# Reading a minibinder's interface with an arrestin-like domain

A tryptophan, the bulkiest of side chains, sits on a strand at this binding site, among other aromatic residues and several loops. The target is an arrestin-like N-terminal domain-containing protein from an unclassified Picosynechococcus, and the binder is a 91-residue minibinder. All structures and binding changes here are computed, and none is confirmed by measurement.

Target sequence: MIDLQLEQSQIALSHTLSGEFTWQPDNPDKEPKSAKVSMAWFTEGRGTRDYQTVVSQSIEPERLLKFRQRPFEFQLAVPYDAPLTYNGHMFRLMWEVEVRIVFPGIFRPKEKVTQIIQVVPH

Starting binder: EIRIEDLEDDGRKPVLIPGGMIVRMRSKLDDGKSARVKATLELDDDRNPVIKEGEIVVLDEDDEELAVYRARPRPGAKRDTDLDIEELRRR

Co-folded model of the target and the binder:
């Protein structure tokens, strides 16, 4: 189980979003293969979705295990040329922060959490 | 039905412009047709993006133009609530 906390849910272009997550493994006996915190935008409309990851931070499994059940702090910089959040009738342009932890094994089990954010002009 | 699809072409990224942005999308339609959408957005007085104009090009299976439409906010309507769709041309 991943508990994701962001310092703010709205951020301007070229600014840095800070947050933290706490990880309580669903299966304590399994070691993670990889972990990542990322920020992405995506379009939504009538059933079709464009998805673009704009920044990500890989987390070494050893660091993740060291911080098990303690807050893992992170910072993600919003690019200066990224699109703005838009909530319209033809389409929406949305943003999210995702924490993803992938485990070894058949079917590649993973734990993830996402939170929607708003990206606004400076 | 128009659907937005994920495309990796560099020309498909949203483009920031002074006072707004341009968003380009492509959706699949029935019978091998598709739609290419270009939305021009501007910032309102509260700095929220609102649609200024949309261009919709309907394409056949060979990517040849079948029809062109223009979407604009209705006069007096609240922004992004209703759009007028005008057919500019049809093959």
């Amino acid at each position: 189980m991943i508990d994701l906390q962001l310092e703010q849910s709205q951020i301007a272009l070229s600014h840095t979003l800070s947050g933290e997550f706490t990880w309580q493994p669903d299966n304590p006996d399994k070691e993670p293969k990889s972990a990542k915190v990322s920020m992405a935008w995506f379009t939504e409309g009538r059933g079709t979705r464009d998805y673009q990851t704009v920044v990500s931070q890989s987390i070494e499994p050893e660091r993740l295990l060291k911080f098990r059940q303690r807050p893992f702090e992170f910072q993600l910089a919003v690019p200066y040329d990224a699109p703005l959040t838009y909530n319209g009738h033809m389409f929406r342009l949305m943003w999210e922060v995702e924490v993803r932890i992938v485990f070894p094994g058949i079917f590649r089990p993973k734990e993830k959490v996402t939170q929607i954010i708003q990206v606004v002009p400076h | 039905e128009i659907r937005i699809e994920d495309l990796e072409d560099d020309g498909r990224k949203p483009v920031l412009i002074p006072g707004g942005m341009i968003v380009r999308m492509r959706s699949k339609l029935d019978d091998g047709k598709s739609a290419r959408v270009k939305a021009t957005l501007e910032l309102d007085d509260d700095r929220n993006p609102v649609i200024k104009e949309g261009e919709i090009v309907v394409l056949d299976e060979d990517d040849e133009e079948l029809a062109v439409y223009r979407a604009r906010p209705r006069p007096g309507a609240k922004r992004d609530t209703d759009l007028d769709i005008e057919e500019l041309r049809r093959r």

At the outset, binder Pro14 rests on target Trp41 and Pro83, while binder Val23, Met25 and Ala39 gather around target Phe91. Binder Leu16, Met21, Leu41 and Pro49 line the target loop from Asp81 to Tyr86. Every substitution is in the binder, and each candidate is compared with the working design, the best so far.

## Glu5Asp + Asp6Leu

Is Glu5Asp + Asp6Leu likely to strengthen binding?

Result: No, it is probably neutral.

These first-strand positions make no lasting contact with the target before or after. The binder shifts its pose, but the starting design stays.

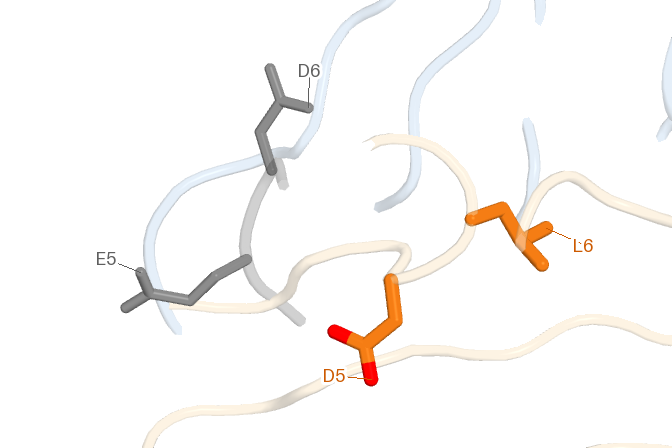
Glu5Asp + Asp6Leu with the old binder overlaid on the new pose, old side chains gray and new ones orange; target residues, blue in close-ups, are too distant to appear. These views use one predicted model apiece and draw its polar contacts as dashes; some don't hold up in repeat predictions, and the text doesn't count them.

## Glu8Lys

Does Glu8Lys leave predicted binding unchanged?

Result: No, it goes up.

Neither side chain holds a contact from this first-strand position, although binder Pro14 now also reaches target Leu93. Reversing the charge may help indirectly, since the binder's first strand is very acidic, but the contacts do not establish a cause. Lys8 enters the working design.

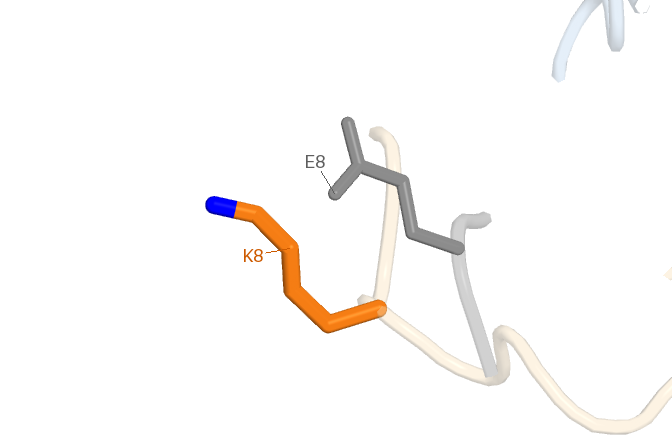
Glu8Lys with the old binder overlaid on the new pose, and no target residue near enough to draw.

## Asp9Leu + Pro49Leu

Would Asp9Leu + Pro49Leu be expected to bind better or worse than the working design?

Result: Far better.

Asp9, on the first strand, had no stable partner. Leu9 lies against target Trp41, Thr43 and Asp50, and its backbone hydrogen-bonds to Asp50. On the fifth strand, Leu49 keeps proline's partners, target Leu84 and Tyr86. The pose shifts, and binder Lys13 and Asp80 gain hydrogen bonds to the backbone of target Asp81 and His89, respectively.

Leucine plausibly covers the tryptophan better than a carboxylate can, and may fill more space at position 49, but this pair cannot apportion the credit. Both are carried forward.

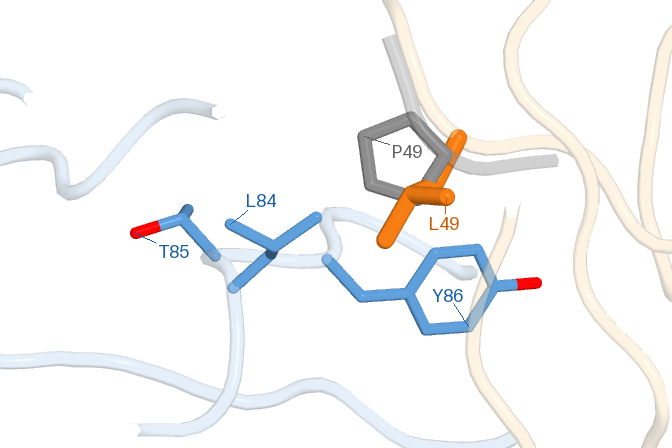
Pro49Leu beside target Leu84, Thr85 and Tyr86.

## Val50Arg

Is the Val50Arg candidate predicted to be worse at binding?

Result: No, it is equivalent.

Valine and arginine alike only graze target Tyr86 from the fifth strand, which probably leaves room for a long, charged side chain. Val50 stays.

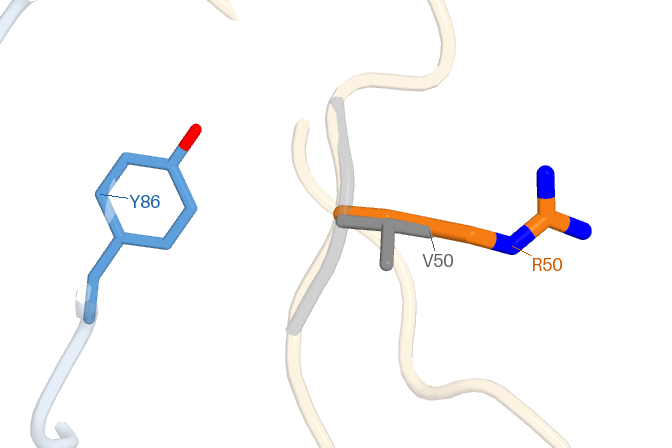
Val50Arg near target Tyr86.

## Met25Phe

Does Met25Phe give better predicted affinity?

Result: No, about equal affinity.

Both hydrophobic side chains meet target Phe91 from the third strand, so an aromatic ring seems to offer nothing extra. Binder Leu7 gains a backbone hydrogen bond with target Arg46, while binder Lys13 loses its bond to target Asp81. Met25 stays.

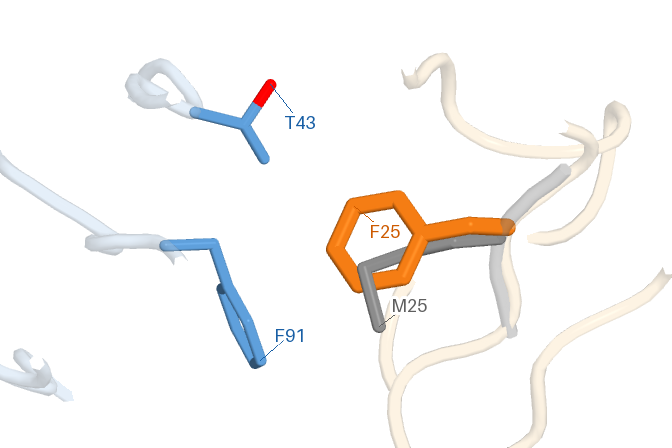
Met25Phe with target Thr43 and Phe91.

## Leu16Lys + Met21Lys

How is Leu16Lys + Met21Lys predicted to bind compared with the working design?

Result: Far more weakly.

Leu16, on the second strand, lay against target Asp81 and Leu84, and Met21, on the third, covered target Pro83 and Leu84. With the lysines, the binder cannot be placed reliably, so new contacts cannot be read. Burying charges against this largely nonpolar patch is a likely cost, though either lysine could be responsible. Neither is kept.

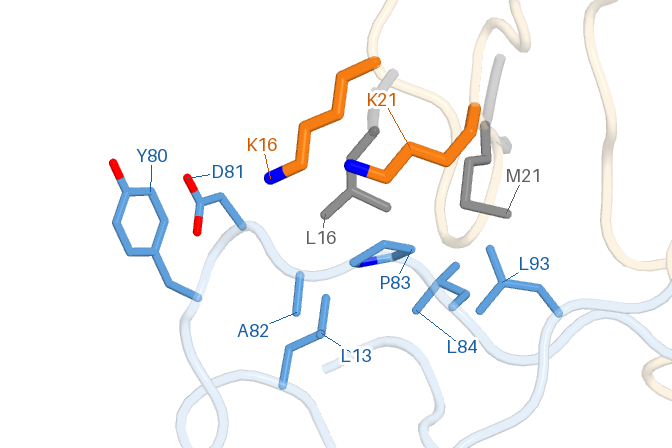
Leu16Lys + Met21Lys overlaid on the earlier pose, with target residues including Asp81, Pro83 and Leu84.

## Leu49Ile + Val50Glu

Is Leu49Ile + Val50Glu likely to strengthen binding?

Result: No, it probably weakens it greatly.

Ile49 leaves target Leu84 and Tyr86 for Thr85 and Val120, and Glu50 loses valine's faint touch on Tyr86. Isoleucine branches closer to the backbone than leucine and may fit poorly here. Position 50 tolerated arginine, but an acid could behave differently, so the cause remains open. The pair is dropped.

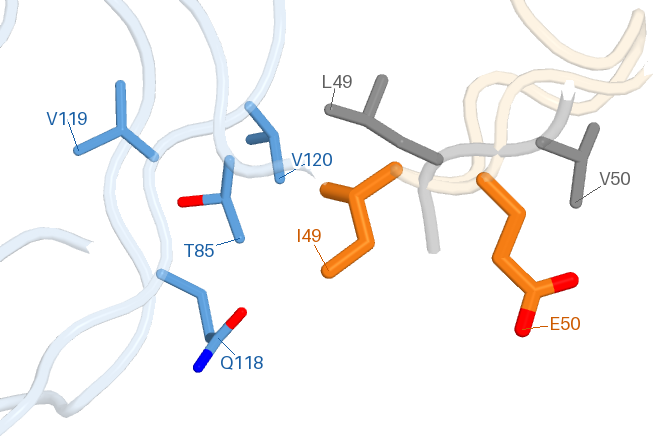
Leu49Ile + Val50Glu with the old binder overlaid on the new pose, near target Thr85, Gln118, Val119 and Val120.

## Leu7Ile + Pro14Glu

Does Leu7Ile + Pro14Glu leave predicted binding unchanged?

Result: No, it falls sharply.

Ile7, on the first strand, loses leucine's light touch on target Thr48 and Phe91. In the following loop, Glu14 still meets target Trp41, Pro83 and Leu93, but brings a charge to these nonpolar partners. The pose shifts, and binder Leu9 loses its hold on target Trp41 and Asp50. Either substitution could contribute, and neither is kept.

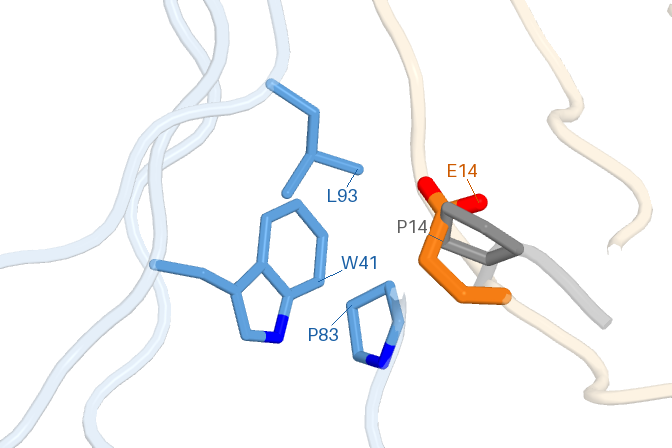
Pro14Glu against target Trp41, Pro83 and Leu93.

## Pro14Asp

Would Pro14Asp be expected to bind better or worse than the working design?

Result: Far worse.

Aspartate gives up proline's contacts with target Trp41, Pro83 and Leu93. The pose moves again, and binder Leu9 loses target Trp41, Thr43 and its hydrogen bond to Asp50, gaining a backbone bond with Gly47. Taken with the glutamate candidate, this suggests that proline's rigid, nonpolar ring both suits the patch and steadies the nearby strand. Pro14 stays.

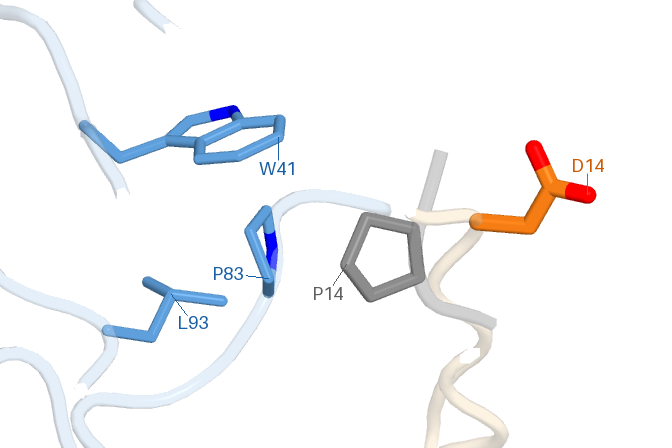
Pro14Asp with target Trp41, Pro83 and Leu93.

## Glu5Val + Ile51Leu

Is the Glu5Val + Ile51Leu candidate predicted to be worse at binding?

Result: No, it is better.

Val5 brushes target Arg46 and Gly47, where glutamate had no lasting contact. Position 51, on the fifth strand, skims target Tyr86 as before. Elsewhere, the backbones of binder Ile4 and Leu7 gain hydrogen bonds to target Arg46, and binder Lys13 settles on target Trp41.

Valine favors strand geometry and may help align this edge, although the pair does not isolate its effect. Both join the working design.

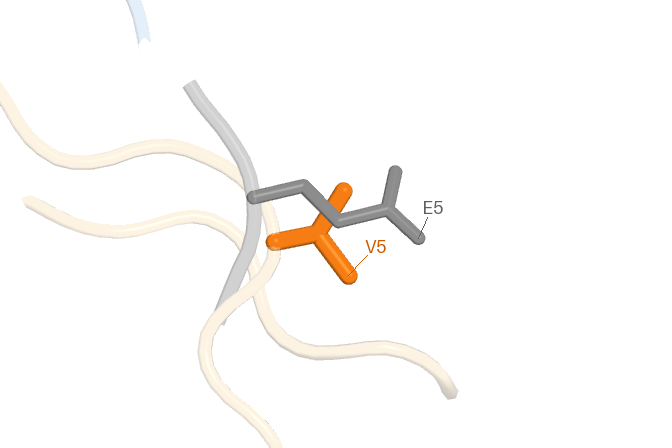
Glu5Val, with no target residue close enough to draw.

## Val23Tyr

Does Val23Tyr give better predicted affinity?

Result: No, far poorer affinity.

Valine meets target Phe91 from the third strand. Tyrosine also reaches target Pro83 and Leu93 and hydrogen-bonds to the Leu84 backbone. However, binder Pro14 loses target Leu93, binder Lys13 loses target Trp41 and its bond to Asp81, and binder Arg3 comes near the like-charged target Arg46.

The large ring apparently gains its contacts by crowding out others. Val23 stays.

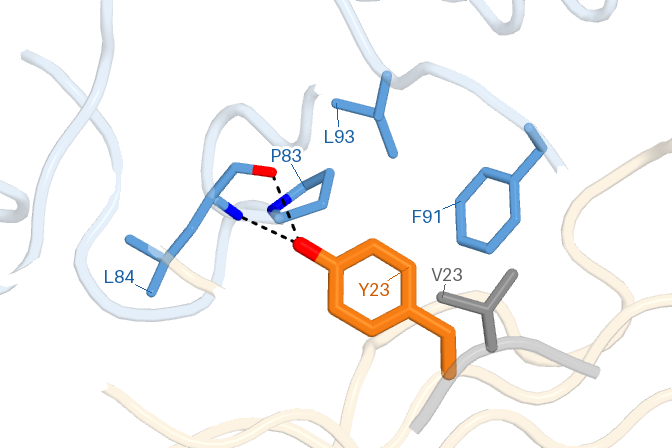
Val23Tyr among target Pro83, Leu84, Phe91 and Leu93.

## Leu7Gln + Met25Phe

How is Leu7Gln + Met25Phe predicted to bind compared with the working design?

Result: About as tightly.

Gln7 preserves the backbone hydrogen bond with target Arg46 but loses the contacts that Leu7 by now makes with target Met90 and Phe91. Phe25 again meets target Phe91. Gains elsewhere may compensate: binder Asp6 hydrogen-bonds to target Thr48, and binder Leu41 reaches target Phe91. The working design is unchanged.

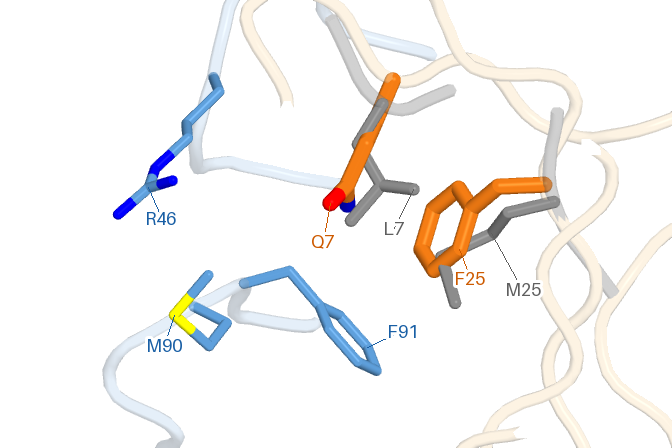
Leu7Gln + Met25Phe with target Arg46, Met90 and Phe91.

## Asp6Glu + Leu51Phe

Is Asp6Glu + Leu51Phe likely to strengthen binding?

Result: No, it is probably neutral.

The longer Glu6 trades aspartate's hydrogen bond to the target Thr48 backbone for contact with Gly47. Phe51, despite its size, remains at the fringe of target Tyr86. Binder Asp10 gains a backbone bond to target Asp50, and binder Lys13 moves its packing from target Trp41 to Asp81. These exchanges seem to balance, and neither substitution is kept.

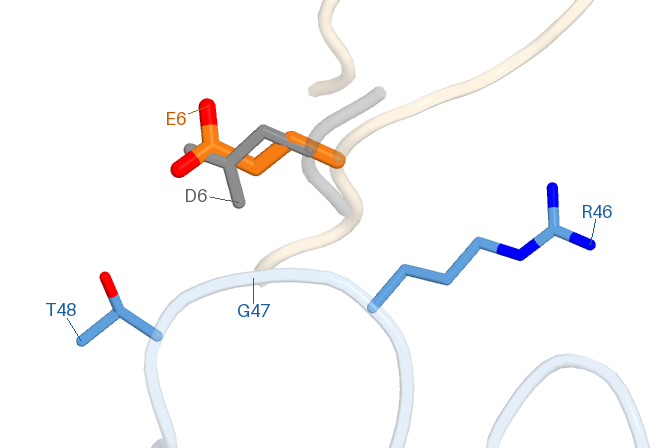
Asp6Glu beside target Arg46, Gly47 and Thr48.

## Met25Trp + Leu49Pro

Does Met25Trp + Leu49Pro leave predicted binding unchanged?

Result: No, it goes down.

Trp25 still meets target Phe91, but binder Ala39 no longer does, perhaps displaced by the bulky ring. Restoring proline at position 49 keeps target Leu84 and loses Tyr86. Either loss could matter, and the pair is set aside.

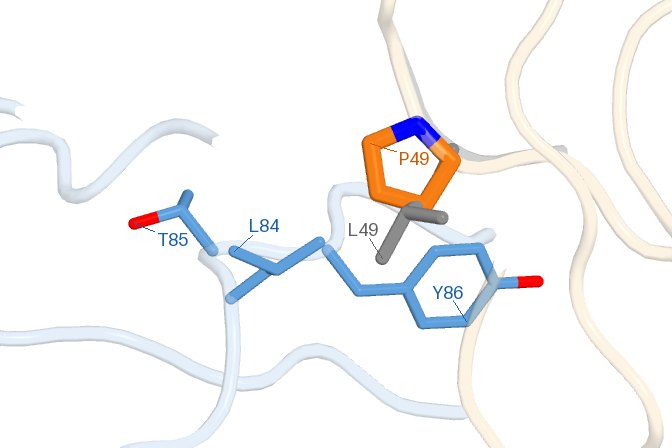
Leu49Pro beside target Leu84, Thr85 and Tyr86.

## Leu9Phe + Ala39Ser

Would Leu9Phe + Ala39Ser be expected to bind better or worse than the working design?

Result: Worse.

Phe9 retains target Trp41, Thr43 and Asp50 as neighbors but loses the backbone hydrogen bond to Asp50. On the fourth strand, polar Ser39 only brushes target Phe91, where alanine sat snugly. Extra bulk at one position or polarity at the other could explain the decline. Leu9 and Ala39 stay.

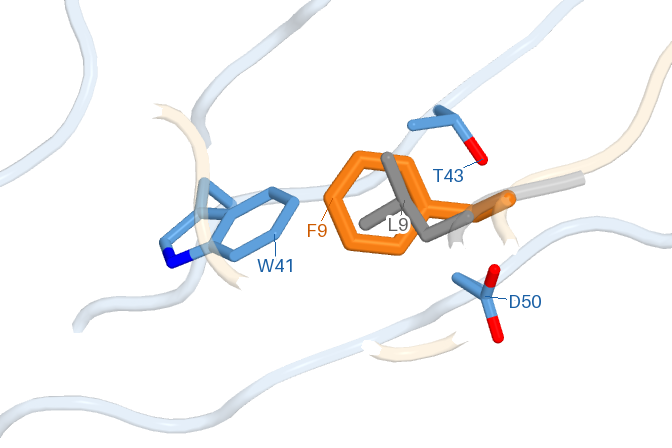
Leu9Phe against target Trp41, Thr43 and Asp50.

## Leu49Arg

Is the Leu49Arg candidate predicted to be worse at binding?

Result: Yes, far worse.

Arginine still lies against target Leu84 and Tyr86, but packing loosens elsewhere: binder Pro14, Ala39 and Arg47 lose target Leu93, Phe91 and Pro121, respectively. A long, charged side chain probably cannot occupy this nonpolar spot without disturbing the whole fit. Leu49 stays.

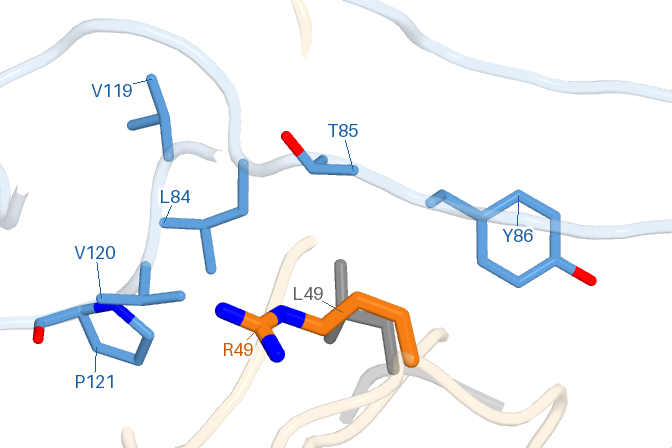
Leu49Arg with nearby target residues, including Leu84, Tyr86 and Pro121.

## What the predictions favor

The best design overall carries Glu5Val + Glu8Lys + Asp9Leu + Pro49Leu + Ile51Leu. It is predicted to bind far better than the start, with a confidently modelled interface.

Final binder: EIRIVDLKLDGRKPVLIPGGMIVRMRSKLDDGKSARVKATLELDDDRNLVLKEGEIVVLDEDDEELAVYRARPRPGAKRDTDLDIEELRRR

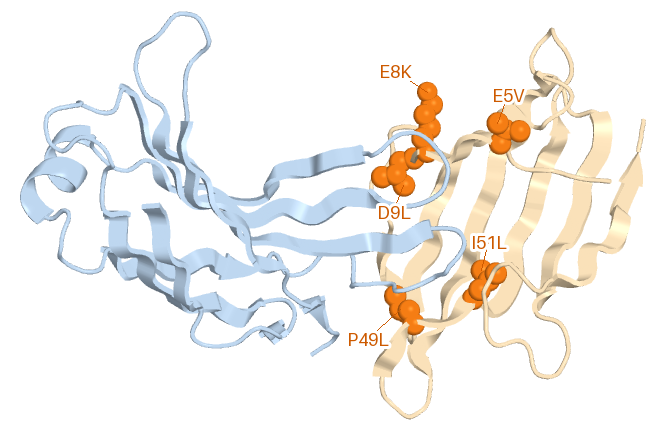
The final complex, target pale blue and binder pale orange, with side chains that differ from the start as orange spheres.

The predictions favor moderately sized nonpolar side chains at the center. Binder Leu9 and Pro14 cover target Trp41, binder Leu16 and Met21 cover target Leu84, and binder Leu49 spans target Leu84 and Tyr86. Around target Phe91, they favor compact binder Val23 and Ala39, with methionine or phenylalanine at position 25.

Hydrogen bonds border this core. The binder's first strand bonds to target Arg46, Thr48 and Asp50, and binder Asp80 to target Tyr86, His89 and Met90. Binder Lys13 also forms a salt bridge with target Asp81. Binder positions 6, 50 and 51 appear more forgiving.

The clearest things to avoid are an acid at binder position 14, arginine at 49, tyrosine at 23, and lysines at 16 and 21 together. Throughout, the predictions favor side chains that fit their patch while leaving neighboring contacts intact.